Interviewer: The target is PTS sugar transporter subunit IIB from Fusobacteriales: MKILAICASGVGTSMIMKKNIKELVEKLGIEVEEVKSSGLEESKKIIDKFDLVFCSEKLAKELEANPKIKVLKNLLDVNELKNYLQEL

The starting binder is an antibody Fv: VH: QVQLVQSGAEVKKPGASVKVSCKASGYTFTKYSINWVRQAPGQGLEWMGNIIIILNIPNYNEKFKNRVTMTRDTSTSTVYMELSSLRSEDTAVYYCARNQRRPLAYWGQGTLVTVSS VL: DIVMTQSPDSLAVSLGERATINCKSSQSFRYLKDSDELLTWYQQKPGQPPKLLIYWVSTRASGVPDRFSGSGSGTDFTLTISSLQAEDVAVYYCQNRYKNRATFGGGTKVEIK

Here is the predicted structure of the unmutated complex.
């Protein structure tokens, strides 16, 4: 399973999201092949290579609708991430 | 309120296939994964695999990987487990179970599959 | 591959006495160093599906009596029934998760002495 974290610029927030996702999947016993952070422009080129995607509501509107895209209200909220990941 | 209702008992011959259904109700079907666990008569519980419903991604126990297929139909809120090339040791009760925060919190009633010549 | 070993295989305990069931994993979960929280206990009565009893090592599921408690860490875990009741006659299974796999212990049958 490959996970993509998207923020507007691809630096800062999405890198923190990537770190939080990596820590959570390890704690939750989820095997993940790759966790990647990117900006919106890069994501449009690579999103088809990923099984699960996290981004904001604003950015999700810029993407083709897909159930693999999980919208977070607060991109840095570890509990929001845990609520999605713990059901995998 | 959460219910998992499985299809009825099956009798099969060696070499055949069986497809067991698990219809979910009382919750948002795509939010949770469905696991399959079997139990041979007088034996313990054996995990066969799961399916991540929203992603349509199955994860199989290596023991069954070449013989098991797990699928889902979101329009009917139903999961299917198909086991092929049946042997007598595949005689078991087959359960579907829904996770909640990793543990298997809700279980179907079980489906007896008997493999006999 | 992870093996979950339960002991004893069967246990006879007088009503009102303590029952202790042990569960051991063949190795510590290196991906889940803090994930001994995933250790789960199920109760199964004859002719019924398993019932979630204890999850995340020590958290009782809704409706589970206070006499059931779970403990442990690392590779060694324990389910304790502080005062055995007639309705506690069942088979108990531990379970853990590792690399998307769920692994059950072999079960412990609890009976009244």
């Amino acid at each position: 399973m490959k996970i993509l974290a998207i923020c507007a610029s691809g630096v800062g927030t999405s890198m923190i999201m990537k770190k939080n996702i990596k820590e959570l999947v390890e704690k939750l016993g989820i095997e993940v092949e790759e966790v990647k952070s990117s900006g919106l422009e890069e994501s449009k080129k690579i999103i088809d290579k990923f099984d699960l995607v996290f981004c904001s509501e604003k950015l999700a509107k810029e993407l083709e609708a897909n159930p693999k895209i999980k919208v977070l209200k607060n991109l840095l909220d570890v509990n929001e991430l845990k609520n999605y990941l713990q059901e995998l | 309120q959460v219910q998992l209702v499985q299809s009825g008992a099956e009798v099969k011959k060696p070499g055949a296939s069986v497809k067991v259904s698990c219809k979910a109700s009382g919750y948002t079907f795509t939010k949770y994964s469905i696991n399959w666990v079997r139990q041979a008569p007088g034996q313990g519980l054996e995990w066969m695999g799961n399916i991540i419903i929203i992603l349509n991604i199955p994860n199989y126990n290596e023991k069954f990987k070449n013989r098991v297929t797990m699928t889902r139909d979101t329009s009917t809120s139903t999961v299917y487990m198909e086991l092929s090339s049946l042997r007598s040791e595949d005689t078991a009760v087959y359960y579907c179970a829904r996770n909640q925060r990793r543990p298997l919190a809700y279980w179907g009633q079980g489906t007896l599959v008997t493999v006999s010549s | 591959d992870i093996v979950m070993t339960q002991s004893p295989d069967s246990l006879a305990v007088s009503l009102g006495e303590r029952a202790t069931i042990n569960c051991k994993s063949s190795q510590s979960f290196r991906y889940l160093k803090d994930s001994d929280e995933l250790l789960t206990w199920y109760q199964q009565k004859p002719g019924q599906p398993p019932k979630l009893l204890i999850y995340w090592v020590s958290t009782r599921a809704s409706g589970v009596p206070d006499r059931f408690s779970g403990s442990g860490s690392g590779t060694d875990f324990t389910l304790t029934i502080s005062s055995l009741q007639a309705e506690d006659v069942a088979v108990y299974y531990c379970q853990n998760r590792y690399k998307n796999r769920a692994t059950f212990g072999g079960g412990t049958k609890v009976e009244i002495k």

Where do they meet?

Designer: The heavy chain covers the target's C-terminal Gln86, Glu87 and Leu88, plus Asp51, Leu52, Pro67 and Lys68. The light chain lies along target Glu26 to Glu31, where a helix runs into a loop. Numbering is sequential along each chain. All structures and binding effects here are predictions and may be mistaken. Each mutant is compared with the baseline, the best design so far.

Interviewer: Heavy Lys31, in CDR-H1, grazes target Glu87. Does K31W make a weaker binder?

Designer: Yes, a weaker one is predicted. No reliable pose emerges, and so marginal a contact hardly explains why.

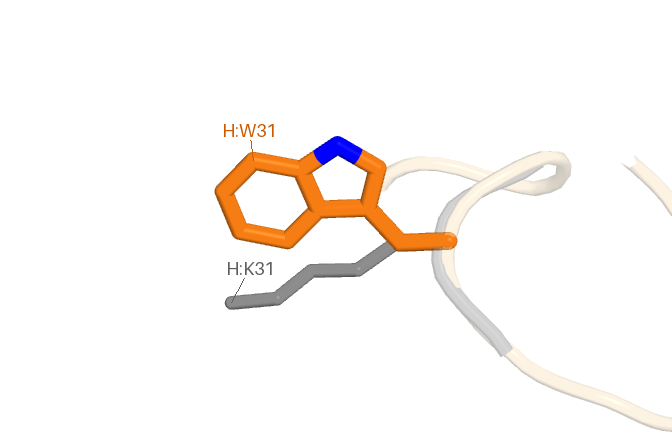
Heavy K31W laid onto the baseline pose, old side chain gray and new orange, with no target residue (blue in these close-ups) near enough to draw. The close-ups each come from a single predicted structure, whose polar contacts are dashed; the text counts only contacts that most of the models share.

Interviewer: Heavy Asn99, in CDR-H3, rests against target Glu87 and hydrogen-bonds to its side chain and backbone. Does N99Y reduce affinity?

Designer: Yes, predicted affinity falls, and the pose becomes uncertain. A long aromatic probably cannot reproduce the bonds of a compact amide.

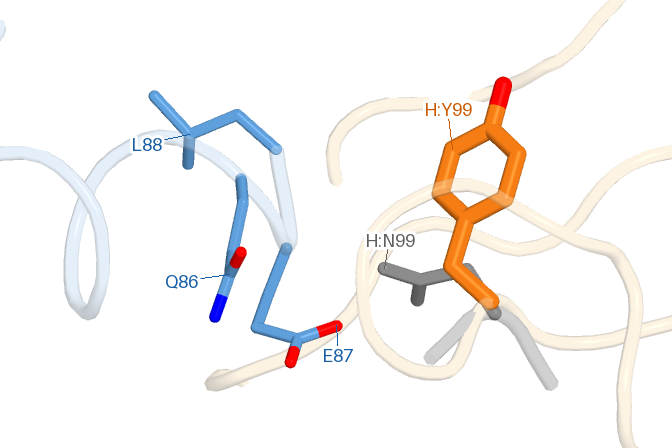
Heavy N99Y with target Gln86, Glu87 and Leu88.

Interviewer: Light Leu38, in CDR-L1, sits against target Leu28. Any benefit from L38F?

Designer: None, it's a predicted liability, with no dependable pose. Phenylalanine is still hydrophobic, so shape may matter here.

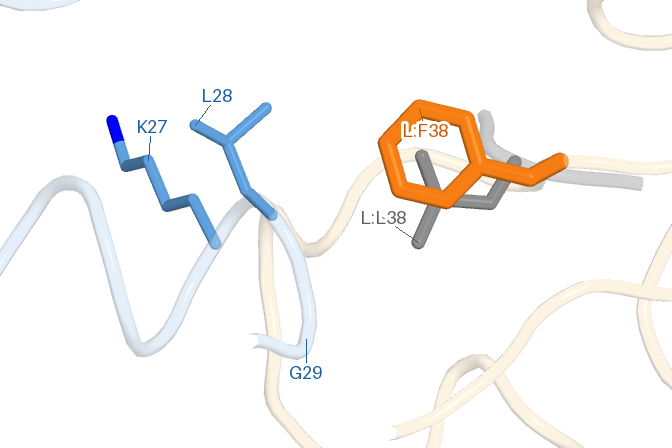
Light L38F with target Lys27, Leu28 and Gly29.

Interviewer: Heavy Ser33 just brushes target Glu87 and Leu88. Would S33W weaken binding?

Designer: Yes, it's expected to. The complex cannot be placed with confidence, perhaps because an indole crowds the target's C-terminus.

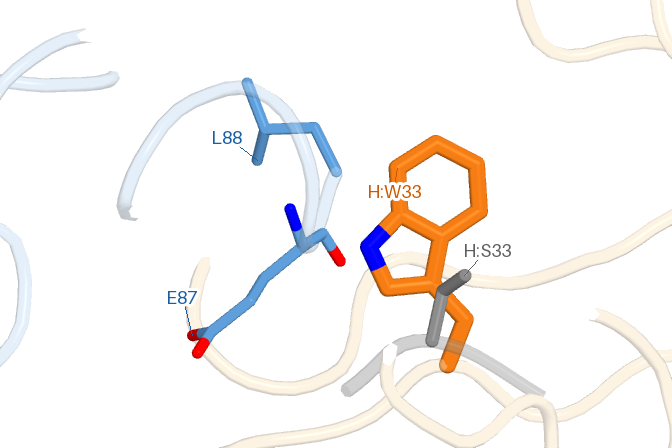
Heavy S33W with target Glu87 and Leu88.

Interviewer: Heavy Ile52, in CDR-H2, leans on target Leu88. Does I52F lower affinity?

Designer: Yes, computed affinity drops, and no clear pose remains. A flat ring may fit that leucine less well than a branched side chain.

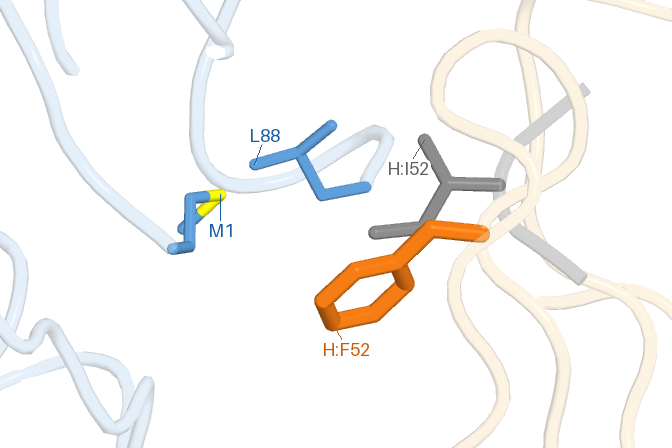
Heavy I52F with target Met1 and Leu88.

Interviewer: Back to light Leu38 and its contact with target Leu28. Any gain from L38D?

Designer: None, a loss is predicted, again without a trustworthy pose. Burying a charge against leucine is probably costly. Taken with phenylalanine, this suggests both shape and hydrophobicity count.

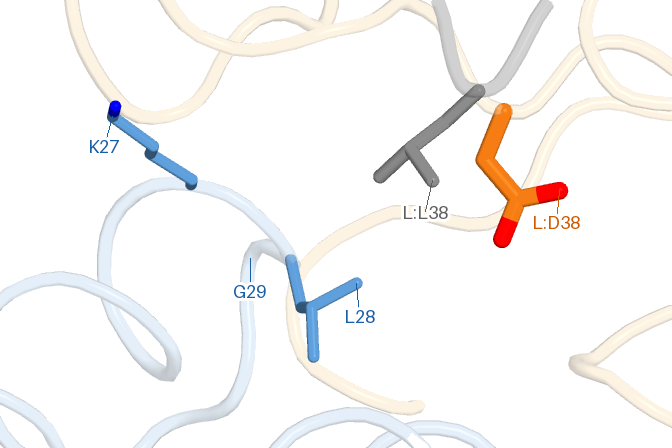
Light L38D with target Lys27, Leu28 and Gly29.

Interviewer: Heavy Arg101 lies against target Gln86, and its backbone hydrogen-bonds to Glu87. Is the R101Y mutant a weaker binder?

Designer: Yes, weaker in the prediction, with its placement unresolved. Tyrosine could keep a backbone bond, so arginine's flexibility or its charge near the acidic terminus may be what is missed.

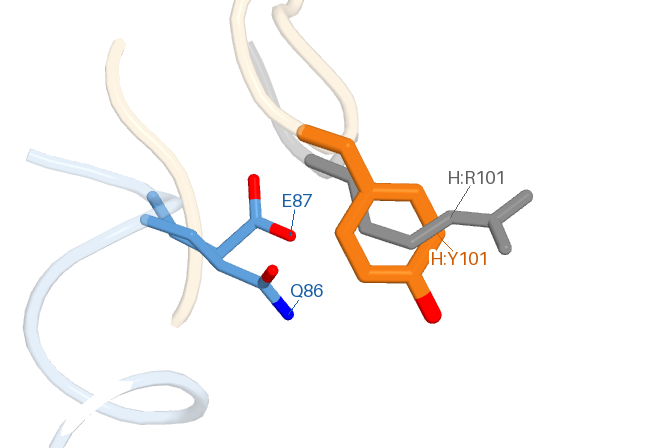
Heavy R101Y with target Gln86 and Glu87.

Interviewer: The ring of heavy Tyr32 rests on target Glu87. Does Y32D reduce affinity?

Designer: Yes, modelled affinity decreases, and the pose is unreliable. The swap removes a broad surface and puts an acid beside an acid, which likely repels.

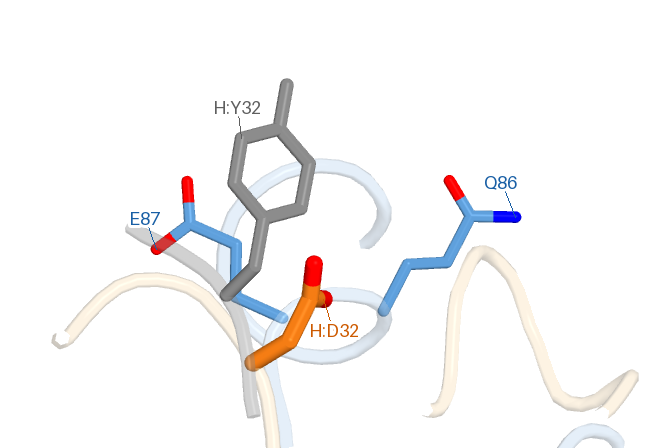
Heavy Y32D with target Gln86 and Glu87.

Interviewer: Heavy Arg102 hydrogen-bonds to the backbone of target Leu28, Gln86 and Leu88, and lies against Leu28, Ile30 and Gln86. Light Leu38 also meets Leu28. Any benefit from heavy R102I with light L38I?

Designer: None, the pair is a predicted liability and gives no credible pose. Isoleucine's side chain cannot make arginine's hydrogen bonds, a plausible cause, but the swaps' effects cannot be separated.

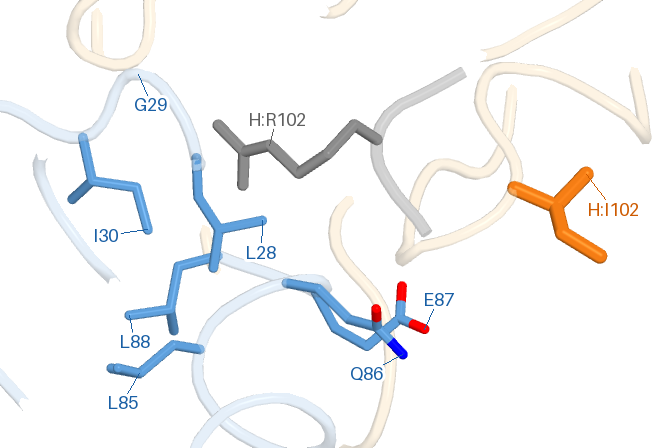
Heavy R102I laid onto the baseline pose, with target Leu28, Gly29, Ile30 and Leu85 to Leu88.

Interviewer: Heavy Ile54 contacts target Pro67, while light Asp34 skims Lys27. Do heavy I54Q and light D34M together weaken binding?

Designer: No, predicted binding is far stronger, and this mutant becomes the baseline. Heavy Gln54 hydrogen-bonds to target Lys70, while light Met34 only grazes Glu26 and Lys27. Nearby, light Lys33 replaces light Leu32 against target Glu26, and light Ser35 settles on Lys27 with a backbone-to-backbone hydrogen bond. The new amide, a reseated CDR-L1 or both could be responsible.

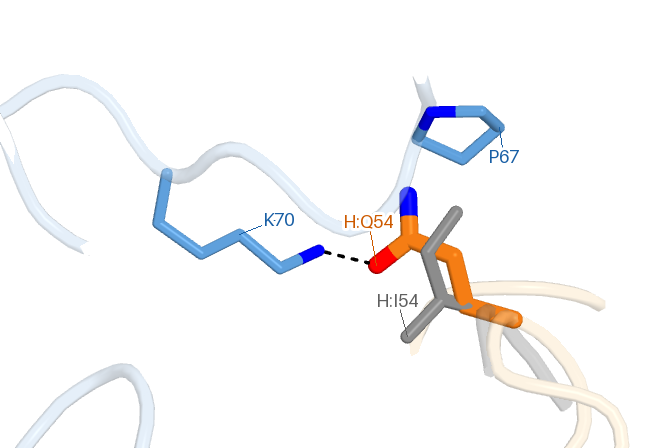
Heavy I54Q with target Pro67 and Lys70.

Interviewer: Light Leu32 now only brushes target Glu26. Does L32F reduce affinity?

Designer: Yes, predicted affinity declines, so the baseline stays. The ring finds no lasting contact. Heavy Arg102 gains a backbone bond with target Gln86, but light Glu37 loses a salt bridge to Lys82, possibly because the loop shifts.

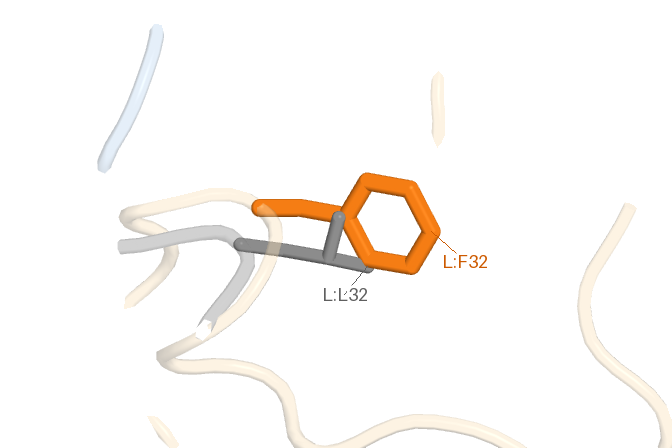
Light L32F, with no target residue near enough to draw.

Interviewer: Heavy Tyr32 still meets target Glu87, and light Leu38 meets Leu28. Any benefit from heavy Y32F with light L38R?

Designer: None, a large loss is predicted, with no convincing pose. A charge facing target Leu28 is suspect, as with aspartate, but the missing tyrosine hydroxyl could also contribute.

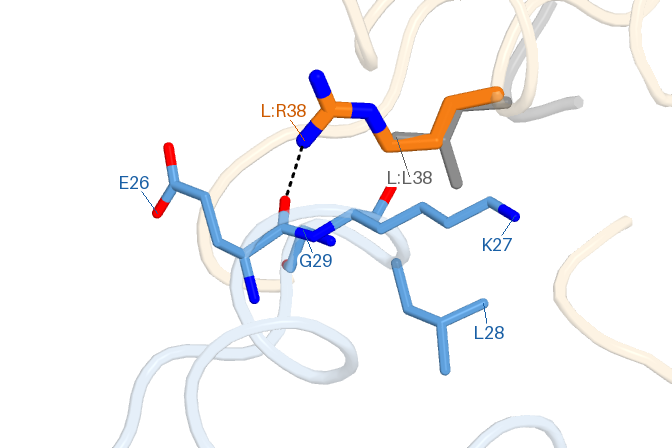
Light L38R with target Glu26, Lys27, Leu28 and Gly29.

Interviewer: Heavy Ile57, in CDR-H2, touches target Asp51. Does I57Y make a weaker binder?

Designer: Not weaker but stronger, by prediction, and it becomes the baseline. Tyrosine keeps the Asp51 contact, lies against target Met1 and hydrogen-bonds to its backbone. This edge seems to have room for a longer side chain with a polar tip.

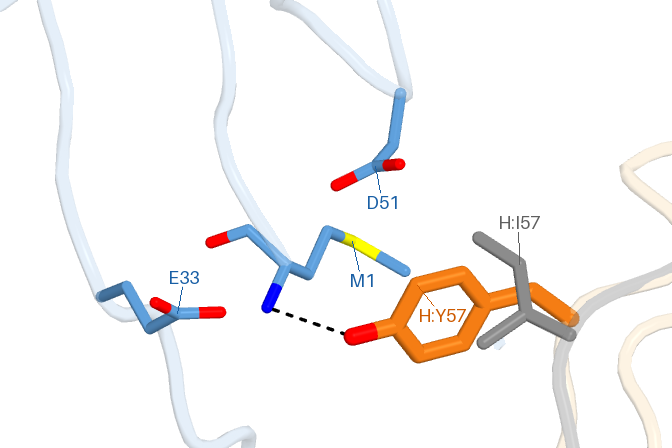
Heavy I57Y with target Met1, Glu33 and Asp51.

Interviewer: Heavy Leu55 nestles against target Leu52 and Lys68. Does L55A reduce affinity?

Designer: Yes, computed affinity falls sharply, and the pose is in doubt. Alanine is probably too short to cover the leucine and the lysine's hydrocarbon stem.

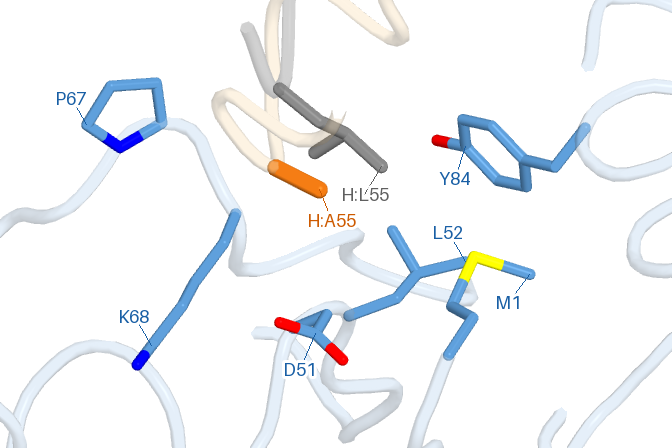
Heavy L55A with target Met1, Asp51, Leu52, Pro67, Lys68 and Tyr84.

Interviewer: Heavy Pro103, in CDR-H3, has no persistent target contact. Any benefit from P103S?

Designer: Yes, a predicted benefit, making this the baseline. Serine has no lasting contact either, but heavy Asn99 gains a hydrogen bond to the backbone of target Gln86, and heavy Arg102 to that of Gly29. Heavy Gln54 trades its Lys70 bond for contact with Pro67. Heavy Asn99 stops packing against Glu87, and light Ser35 loses its backbone bond to Lys27. Removing proline's constraint may let the loop settle differently.

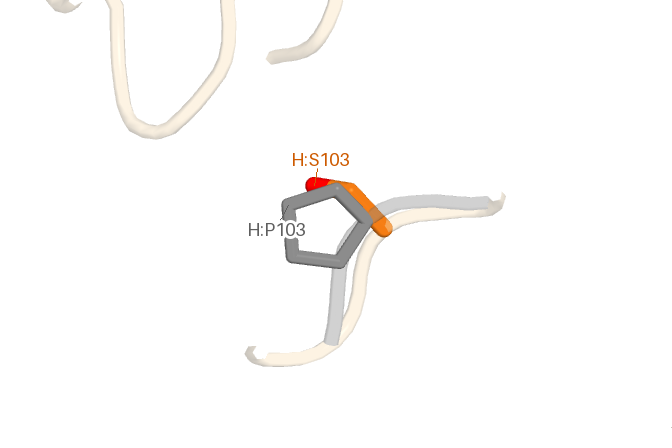
Heavy P103S, with no target residue near enough to draw.

Interviewer: Which design is best overall?

Designer: The one carrying heavy I54Q, I57Y and P103S with light D34M. It has a confidently modelled interface and is predicted to bind far better than the start: VH: QVQLVQSGAEVKKPGASVKVSCKASGYTFTKYSINWVRQAPGQGLEWMGNIIIQLNYPNYNEKFKNRVTMTRDTSTSTVYMELSSLRSEDTAVYYCARNQRRSLAYWGQGTLVTVSS VL: DIVMTQSPDSLAVSLGERATINCKSSQSFRYLKMSDELLTWYQQKPGQPPKLLIYWVSTRASGVPDRFSGSGSGTDFTLTISSLQAEDVAVYYCQNRYKNRATFGGGTKVEIK

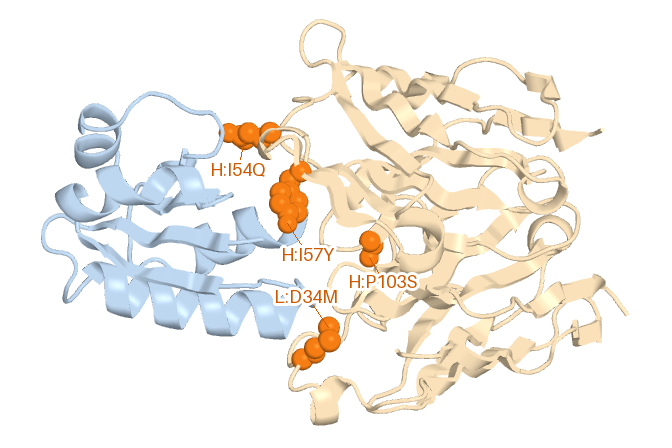
The final complex, target pale blue and binder pale orange, with side chains changed from the start as orange spheres.

Interviewer: So what does this target want from a binder?

Designer: The predictions favor polar groups that reach its backbone, flanked by well-fitted hydrophobic side chains. Heavy Asn99, Arg101 and Arg102 hold the target's C-terminus, with Arg102 also bridging to Leu28 and Gly29 and heavy Tyr32 covering Glu87. Light Lys99 and Asn100 bond to the backbone of the target's Gly29 loop. Branched aliphatics suit the target's leucines: heavy Ile52 on Leu88, heavy Leu55 on Leu52 and light Leu38 on Leu28.

They also favor tyrosine at heavy 57, reaching target Met1, and serine over proline at heavy 103. Glutamine at heavy 54 and methionine at light 34 are supported only as a pair. They disfavor new aromatic bulk at heavy 31, 33, 52, 99 and 101 or light 32 and 38, an acid facing target Glu87 or Leu28, and shortening heavy Leu55.